The target is a transcriptional regulator from Sphingomonadaceae.

Target sequence: MAQDDQAPIAAHALQLALKAAGDNQSELARVCGCSQGAVWQMLNKPQPRLSHLYVLKVEQAYGIPRHLLRPDIYPRPIEAVQTDQVQAA

Starting nanobody, numbered sequentially along the chain: EVQLVESGGGLVQPGGSLRLSCVGSGRTSDIFLWGWYRQAPGQEPEFLARILTRGPINYADSVKGRFTISRDLAKSTVYLQMDYLKPEDTAVYYCNALRFFTTPEAWGQGTQVTVSS

Computed backbone of the complex, before any changes:
Amino acid sequence: MAQDDQAPIAAHALQLALKAAGDNQSELARVCGCSQGAVWQMLNKPQPRLSHLYVLKVEQAYGIPRHLLRPDIYPRPIEAVQTDQVQAA
Amino acid sequence: EVQLVESGGGLVQPGGSLRLSCVGSGRTSDIFLWGWYRQAPGQEPEFLARILTRGPINYADSVKGRFTISRDLAKSTVYLQMDYLKPEDTAVYYCNALRFFTTPEAWGQGTQVTVSS
């Protein structure tokens, strides 16, 4: 059985954010408005994910959708659009 | 799937210029960023430049001011303009793409750039 579907999505989205910051934890911290240590802790959790406190800042800075950064908080809007809303391959 | 094909490499004299292209095919609308890397024999791959769908362009310090990354969304193509080339720029140049979803990075096969007098 696959791991929790949300955990791989969130971990990948955090990796996207780090790549967007030039693989520089201090730069990602600046974008989030937090310490580099806080970024390090998010990356080193058993299931890495961006803290909810920084989701909107990262979405604004890099265009990573909030429902990918934290799918546990921001589910995809199913009823707002009749079409296929998830285009994950 | 996304497939990437680099082109535009070749032999050039020091001080010359080359423009590399990276053409994407497949599900290119899902791409979050495009990047350029290079690798000389016996060395680790070196990041050169990246361009996000939304957000900043990043350059490695070693090429800032000489290399320019750009993108043509309609053609699913990314370019690397390389000016004032030096012998130490000799390497295989690769483009890659990172998608929004949990899939492996896509990489091209590489294009050889040789800077030699």
């Amino acid at each position: 059985m696959a791991q929790d579907d949300q955990a791989p999505i969130a971990a990948h989205a955090l990796q996207l954010a780090l790549k967007a910051a030039g693989d520089n934890q201090s730069e990602l911290a600046r974008v989030c408005g937090c310490s580099q240590g806080a970024v390090w802790q998010m990356l080193n959790k058993p299931q890495p994910r961006l803290s909810h406190l920084y989701v909107l800042k990262v979405e604004q800075a890099y265009g990573i959708p909030r429902h990918l950064l934290r799918p546990d908080i921001y589910p995809r809007p199913i009823e707002a659009v009749q079409t296929d809303q998830v285009q994950a391959a | 799937e996304v497939q990437l094909v680099e082109s535009g490499g070749g032999l050039v004299q020091p001080g010359g210029s080359l423009r590399l292209s990276c053409v994407g095919s497949g599900r290119t609308s899902d791409i979050f960023l495009w990047g350029w890397y290079r690798q000389a024999p016996g060395q680790e791959p070196e990041f050169l430049a990246r361009i996000l769908t939304r957000g900043p362009i990043n350059y490695a310090d070693s090429v800032k001011g000489r290399f320019t990354i750009s993108r043509d969304l309609a053609k699913s193509t990314v370019y690397l303009q390389m000016d004032y080339l030096k012998p130490e720029d000799t390497a295989v140049y690769y483009c890659n793409a990172l998608r929004f979803f949990t899939t492996p990075e896509a990489w091209g096969q590489g294009t050889q750039v040789t800077v030699s007098s």

Every structure here is computed, and every statement about binding is inferred from those models rather than measured.

The first trial makes F32Y/L33A in the binder's CDR1. F32 packs against the target's L16, A20, Y62 and I64, while L33 only grazes the target's K19. The variant scores far below the starting design, and the model cannot place it reliably, so both mutations are dropped. A hydroxyl may fit poorly in that greasy patch, or alanine may leave the loop unsupported, but the pair cannot be separated.

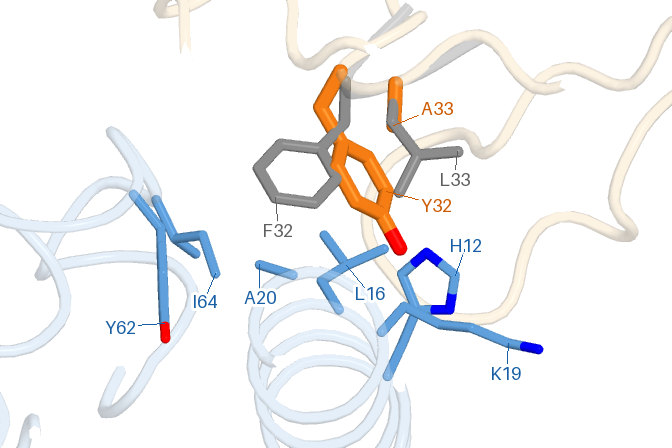
F32Y/L33A laid onto the earlier pose near target H12, L16, K19, A20, Y62 and I64, with old side chains gray, new ones orange and target residues blue. Only one of the repeated predictions is pictured each time, with dashes for its possible hydrogen bonds; the description keeps to bonds found in a majority of the models.

Next comes R54S in CDR2, where the arginine rests against the target's G63. The prediction is essentially unchanged, and R54 stays. Serine hydrogen-bonds to the backbone of target Y62, while the binder's P56 loses its packing on that residue. The gain and the losses may simply cancel.

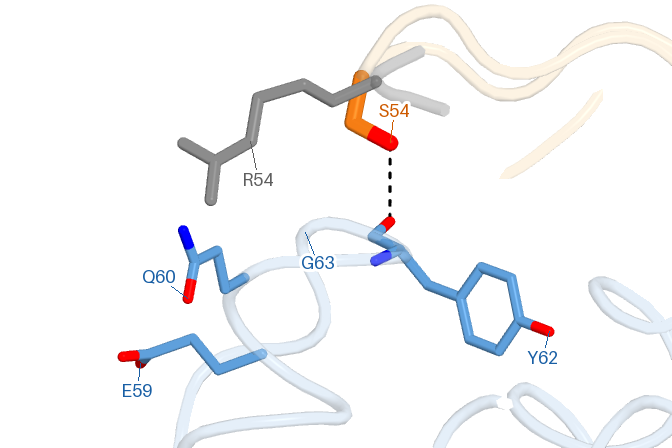
R54S beside target E59, Q60, Y62 and G63.

L33Q puts a polar amide in place of the leucine that brushes target K19. It underperforms in silico and is discarded. Glutamine makes the same faint contact, but the binder's R50 loses its hydrogen bond to the K19 backbone. Position 33 may therefore matter through how it supports nearby binder residues.

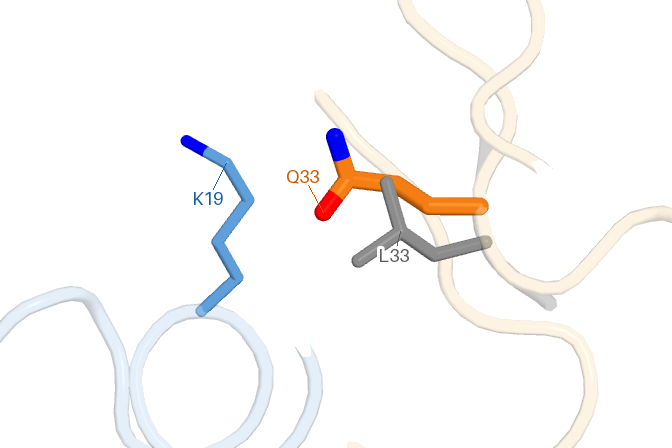
L33Q with target K19.

In CDR3, L98F enlarges a side chain that lies against the target's helical residues L16 and K19. This is predicted to diminish binding, so leucine remains. Phenylalanine keeps the same partners, while the binder's L33 now packs on K19 and its R50 moves away from that lysine's charge. Nothing here clearly explains the decline, though a rigid ring may fit less comfortably.

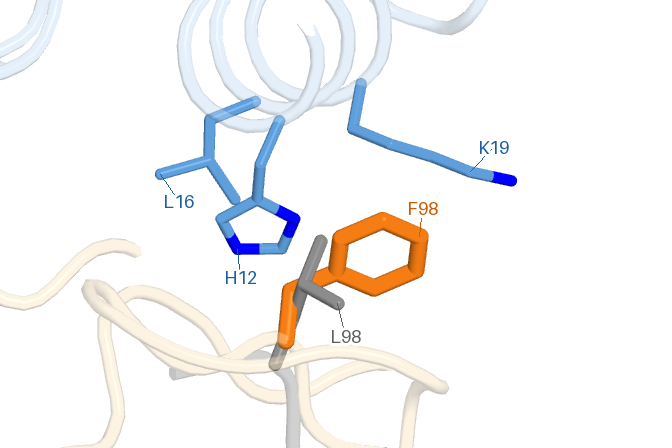
L98F near target H12, L16 and K19.

F101Y adds a hydroxyl to a CDR3 residue that packs on target L68 and hydrogen-bonds to target H12 through its own backbone. The variant comes out ahead in the prediction and becomes the best design so far. Both contacts persist and no new one appears, so the cause is uncertain. Tyrosine may suit a partly exposed site by keeping the ring while offering water a polar tip.

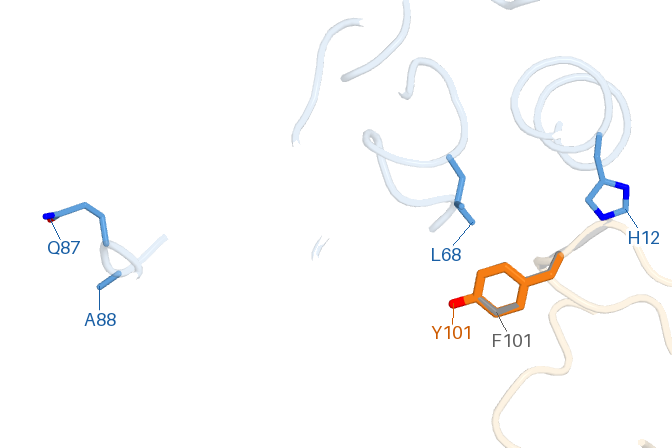
F101Y with target H12, L68, Q87 and A88.

L98D places a negative charge where the binder's leucine meets target L16 and K19. The mutation is expected to hurt and is not kept. Aspartate still touches L16 and forms a salt bridge with K19, as does the binder's E105, while the binder's T102 shifts from target H12 to I9. Exposed salt bridges often repay little of the cost of shedding water, and these probably fail to replace leucine's hydrophobic fit.

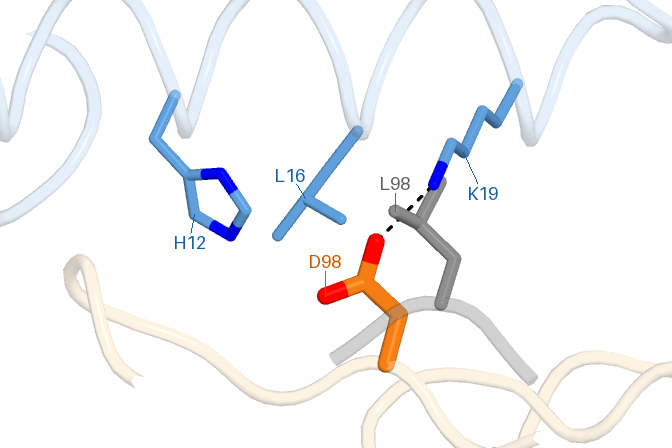
L98D near target H12, L16 and K19.

The following trial is R99F, at a CDR3 residue whose only target contact is a backbone hydrogen bond to H12. It outperforms the best design so far in silico and is carried forward with F101Y. The bond is retained and the ring gains no target partner, so the contacts offer no explanation. Phenylalanine might steady the loop's own shape.

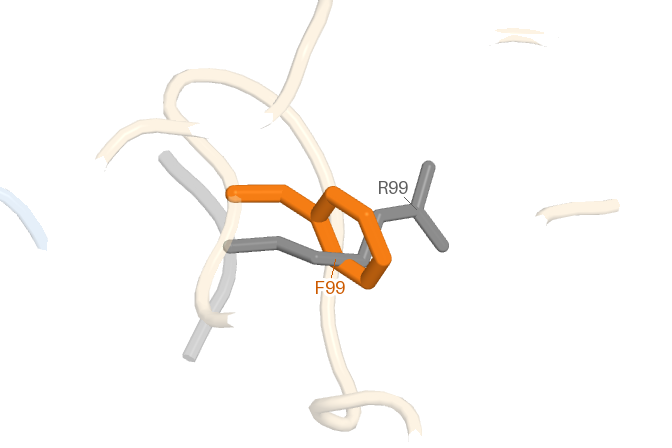
R99F, with no target residue close enough to be drawn.

T53R/R54N changes adjacent CDR2 residues: T53 has no consistent contact with the target, and R54 leans on its G63. Together they are predicted to boost binding, and both join the best design so far. R53 likewise finds no steady partner. N54 hydrogen-bonds to the backbone of target A61 and packs on Y62, which the binder's P56 releases. A short amide plausibly suits this helix end, but the gain belongs to the pair.

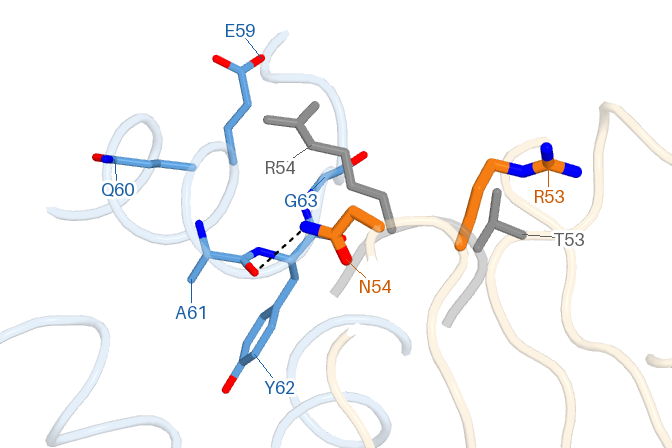
T53R/R54N near target E59, Q60, A61, Y62 and G63.

L33Y tries an aromatic ring at the CDR1 position that skims target K19. The variant scores level with the best design so far, which keeps its leucine. Y33 packs on K19, and the binder's Y37 hydrogen-bonds to it. Meanwhile the binder's R50 gives up K19 and bonds to the backbone of target A20 instead. This looks like an even exchange of contacts.

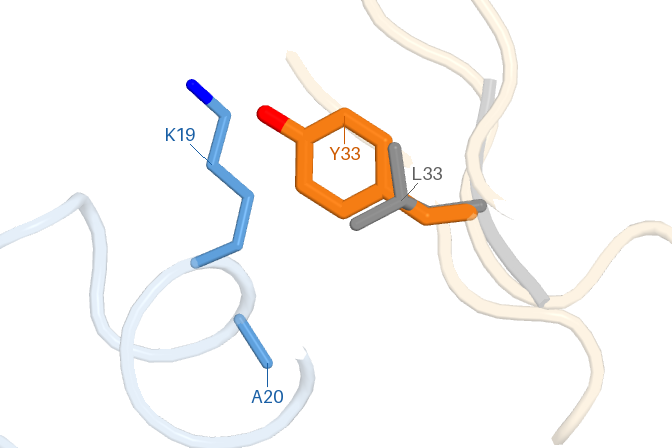
L33Y with target K19 and A20.

N54L/Y101P alters both CDR2 and CDR3. N54 engages target A61 and Y62, while Y101 packs on L68 and, in the current model, hydrogen-bonds to target H67. The pair falls far behind in the prediction and is rejected, with no dependable bound arrangement emerging. Leucine has no side-chain hydrogen-bonding group, and proline removes the aromatic ring while constraining the backbone. Either or both could be responsible.

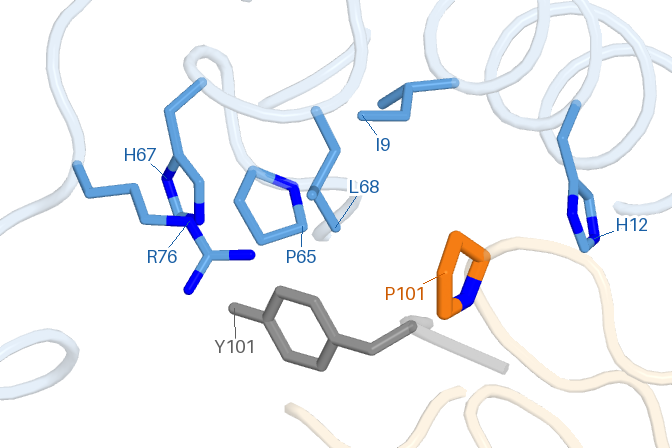
The Y101P site with target I9, H12, P65, H67, L68 and R76.

F32L shrinks the CDR1 side chain that spans target L16, A20, Y62 and I64. It scores below the best design so far, and F32 stays. Leucine reaches L16 and I64 but loses A20 and Y62. The binder's CDR3 also shifts, with Y101 trading its bond to target H67 for a backbone bond to H12. Hydrophobicity alone seems insufficient, since the ring's breadth is probably needed to cover the patch.

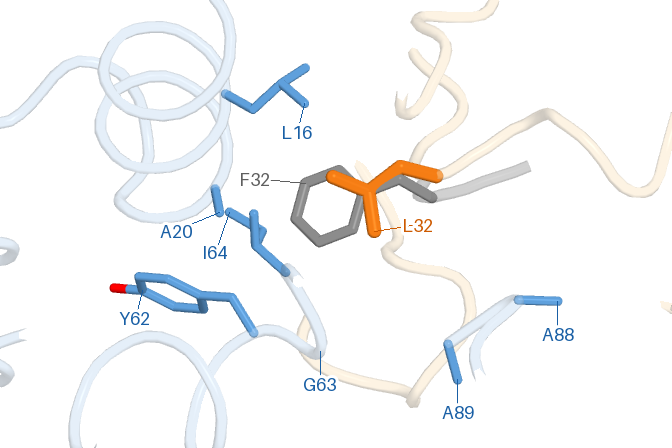
F32L among target L16, A20, Y62, G63, I64, A88 and A89.

F99N swaps a ring for a small amide at the CDR3 position that holds target H12 through its backbone. The change is expected to hurt, so phenylalanine is retained. The backbone bond survives, but the binder's Y101 loses target H67 and bonds to H12, and T102 replaces T103 against H12. Phenylalanine has now outscored both arginine and asparagine here, which suggests an indirect effect on loop conformation.

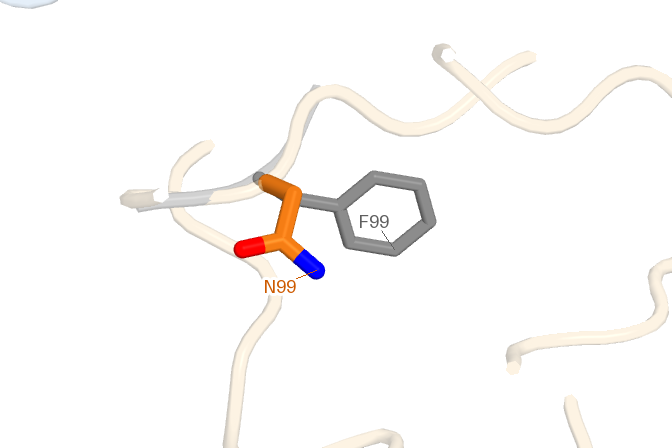
F99N, with no target residue near enough to appear.

N54V replaces the CDR2 amide that bonds to the backbone of target A61 and packs on Y62. Valine underperforms in silico and is set aside. It makes only glancing contact with A61, Y62 and G63, and its side chain cannot form a hydrogen bond. This supports a role for asparagine's polar grip, though it does not reveal what R53 contributes.

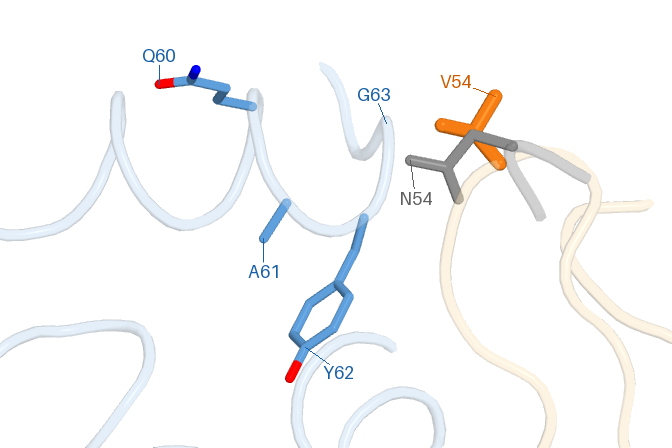
N54V beside target Q60, A61, Y62 and G63.

F100R introduces a positive charge at the CDR3 residue lying against target P65 and L68. It is predicted to diminish binding sharply and is not adopted. Arginine keeps P65 but loses L68. The binder's N54 also lets go of target A61 and Y62, and Y101 again swaps H67 for H12. A flexible, charged side chain probably covers this nonpolar surface poorly, unsettling contacts even in another loop.

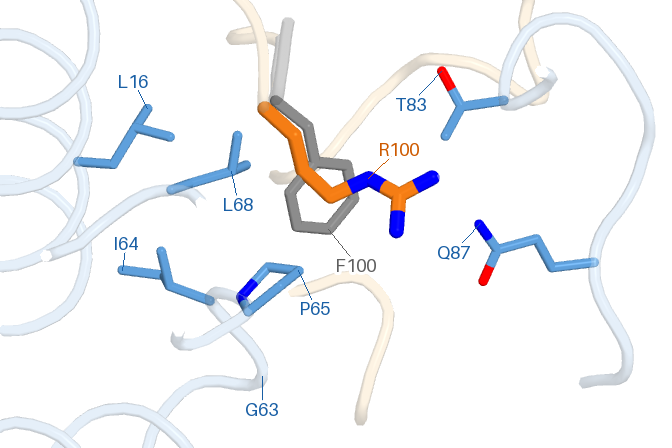
F100R with target L16, G63, I64, P65, L68, T83 and Q87.

R50Y/N54Q makes two changes in CDR2. R50 forms a salt bridge with target D23, and it packs on K19 and bonds to its backbone despite their like charges. N54 holds target A61 and Y62. The variant scores far below the best design so far and is dropped, leaving no trustworthy model of the complex. Tyrosine cannot supply the salt bridge, and glutamine may overshoot asparagine's partner, but neither effect is isolated.

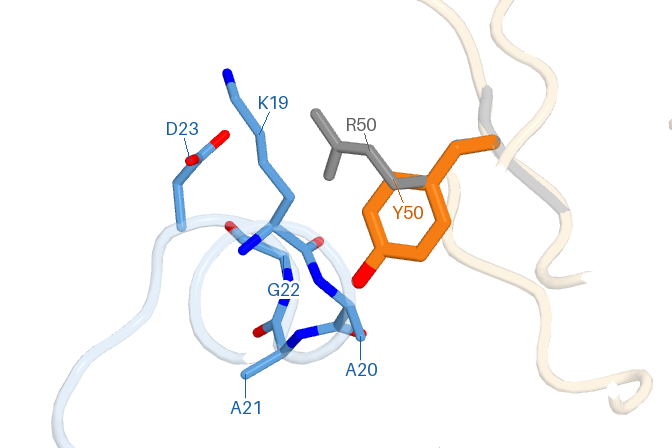
The R50Y site laid onto the earlier pose, with target K19, A20, A21, G22 and D23.

F32Q puts a polar side chain where the binder's ring meets target L16, A20, Y62 and I64. It underperforms badly in silico, and phenylalanine is kept. The prediction no longer settles on a convincing placement. Glutamine likely sacrifices both shape and hydrophobicity, which fits the smaller penalty for the still nonpolar leucine.

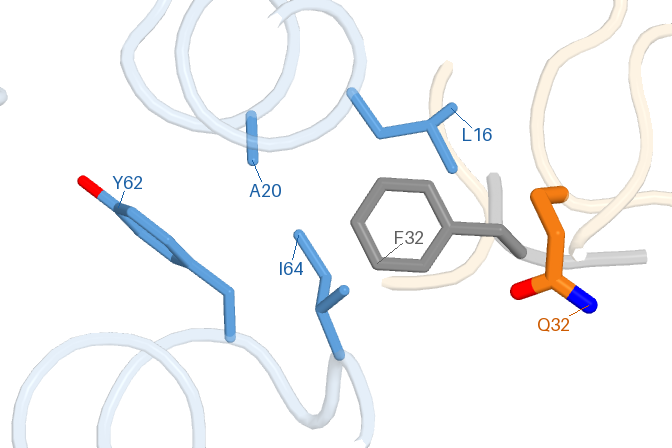
F32Q with target L16, A20, Y62 and I64.

L52F enlarges the CDR2 residue that sits against target A20 and Y62. The variant comes out far behind in the prediction, so L52 remains. The ring keeps A20 but loses Y62. The binder's F32 also loses both of those residues, and R50 stops packing on target K19. The extra bulk appears to push neighboring side chains off their partners.

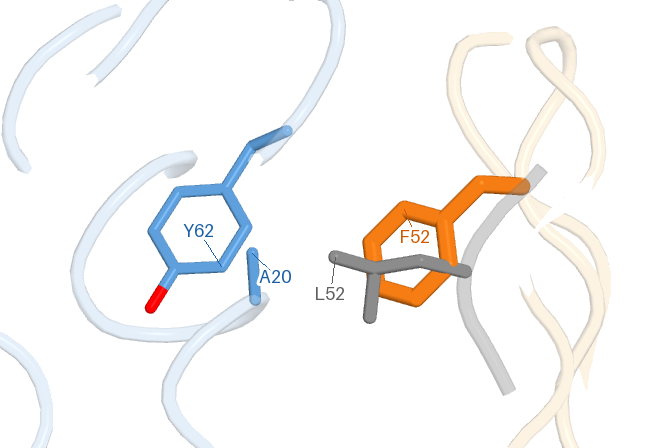
L52F with target A20 and Y62.

The best design overall carries T53R/R54N/R99F/F101Y. It scores far above the starting nanobody, and its interface is predicted with confidence.

Final sequence: EVQLVESGGGLVQPGGSLRLSCVGSGRTSDIFLWGWYRQAPGQEPEFLARILRNGPINYADSVKGRFTISRDLAKSTVYLQMDYLKPEDTAVYYCNALFFYTTPEAWGQGTQVTVSS

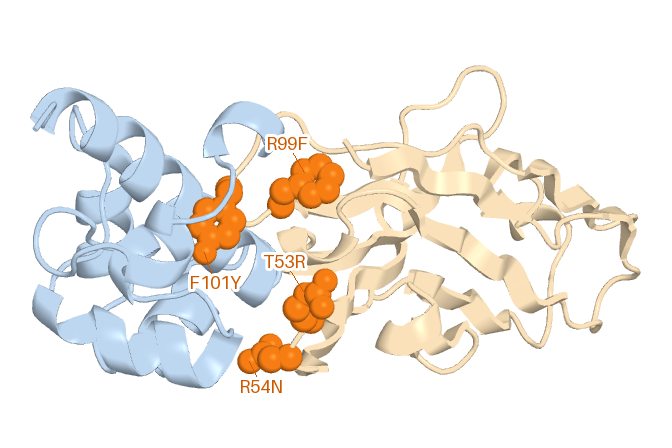
The whole final complex, with the target pale blue, the binder pale orange and the side chains that differ from the start as orange spheres.

Against this target, the predictions favor closely fitted hydrophobic side chains at the center of the interface. Binder F32 covers target L16, A20, Y62 and I64, with L52 beside it on A20 and Y62. Binder L98 meets target L16 and K19, and F100 covers P65 and L68. Size matters in both directions, with a ring preferred at position 32 and leucine preferred over a ring at 52 and 98.

Around that core, the models favor polar groups that reach specific partners. Binder R50 pairs with target D23 and the K19 backbone, although it was never changed alone. Asparagine at 54 bonds to the A61 backbone, and the binder's N58, never varied, bonds to the G22 backbone. Tyrosine at 101 packs on target L68 and reaches H67 in the final model. Target H12 is held by the binder's T103 and the backbone of position 99, where phenylalanine is preferred, apparently for indirect reasons. Position 33 accepts leucine or tyrosine about equally.

The predictions argue against a smaller or polar residue at 32, charge at 98 or 100, added bulk at 52 or 98, glutamine at 33 and valine at 54. A new salt bridge or hydrogen bond is no assurance of better predicted binding when it comes at the cost of existing packing.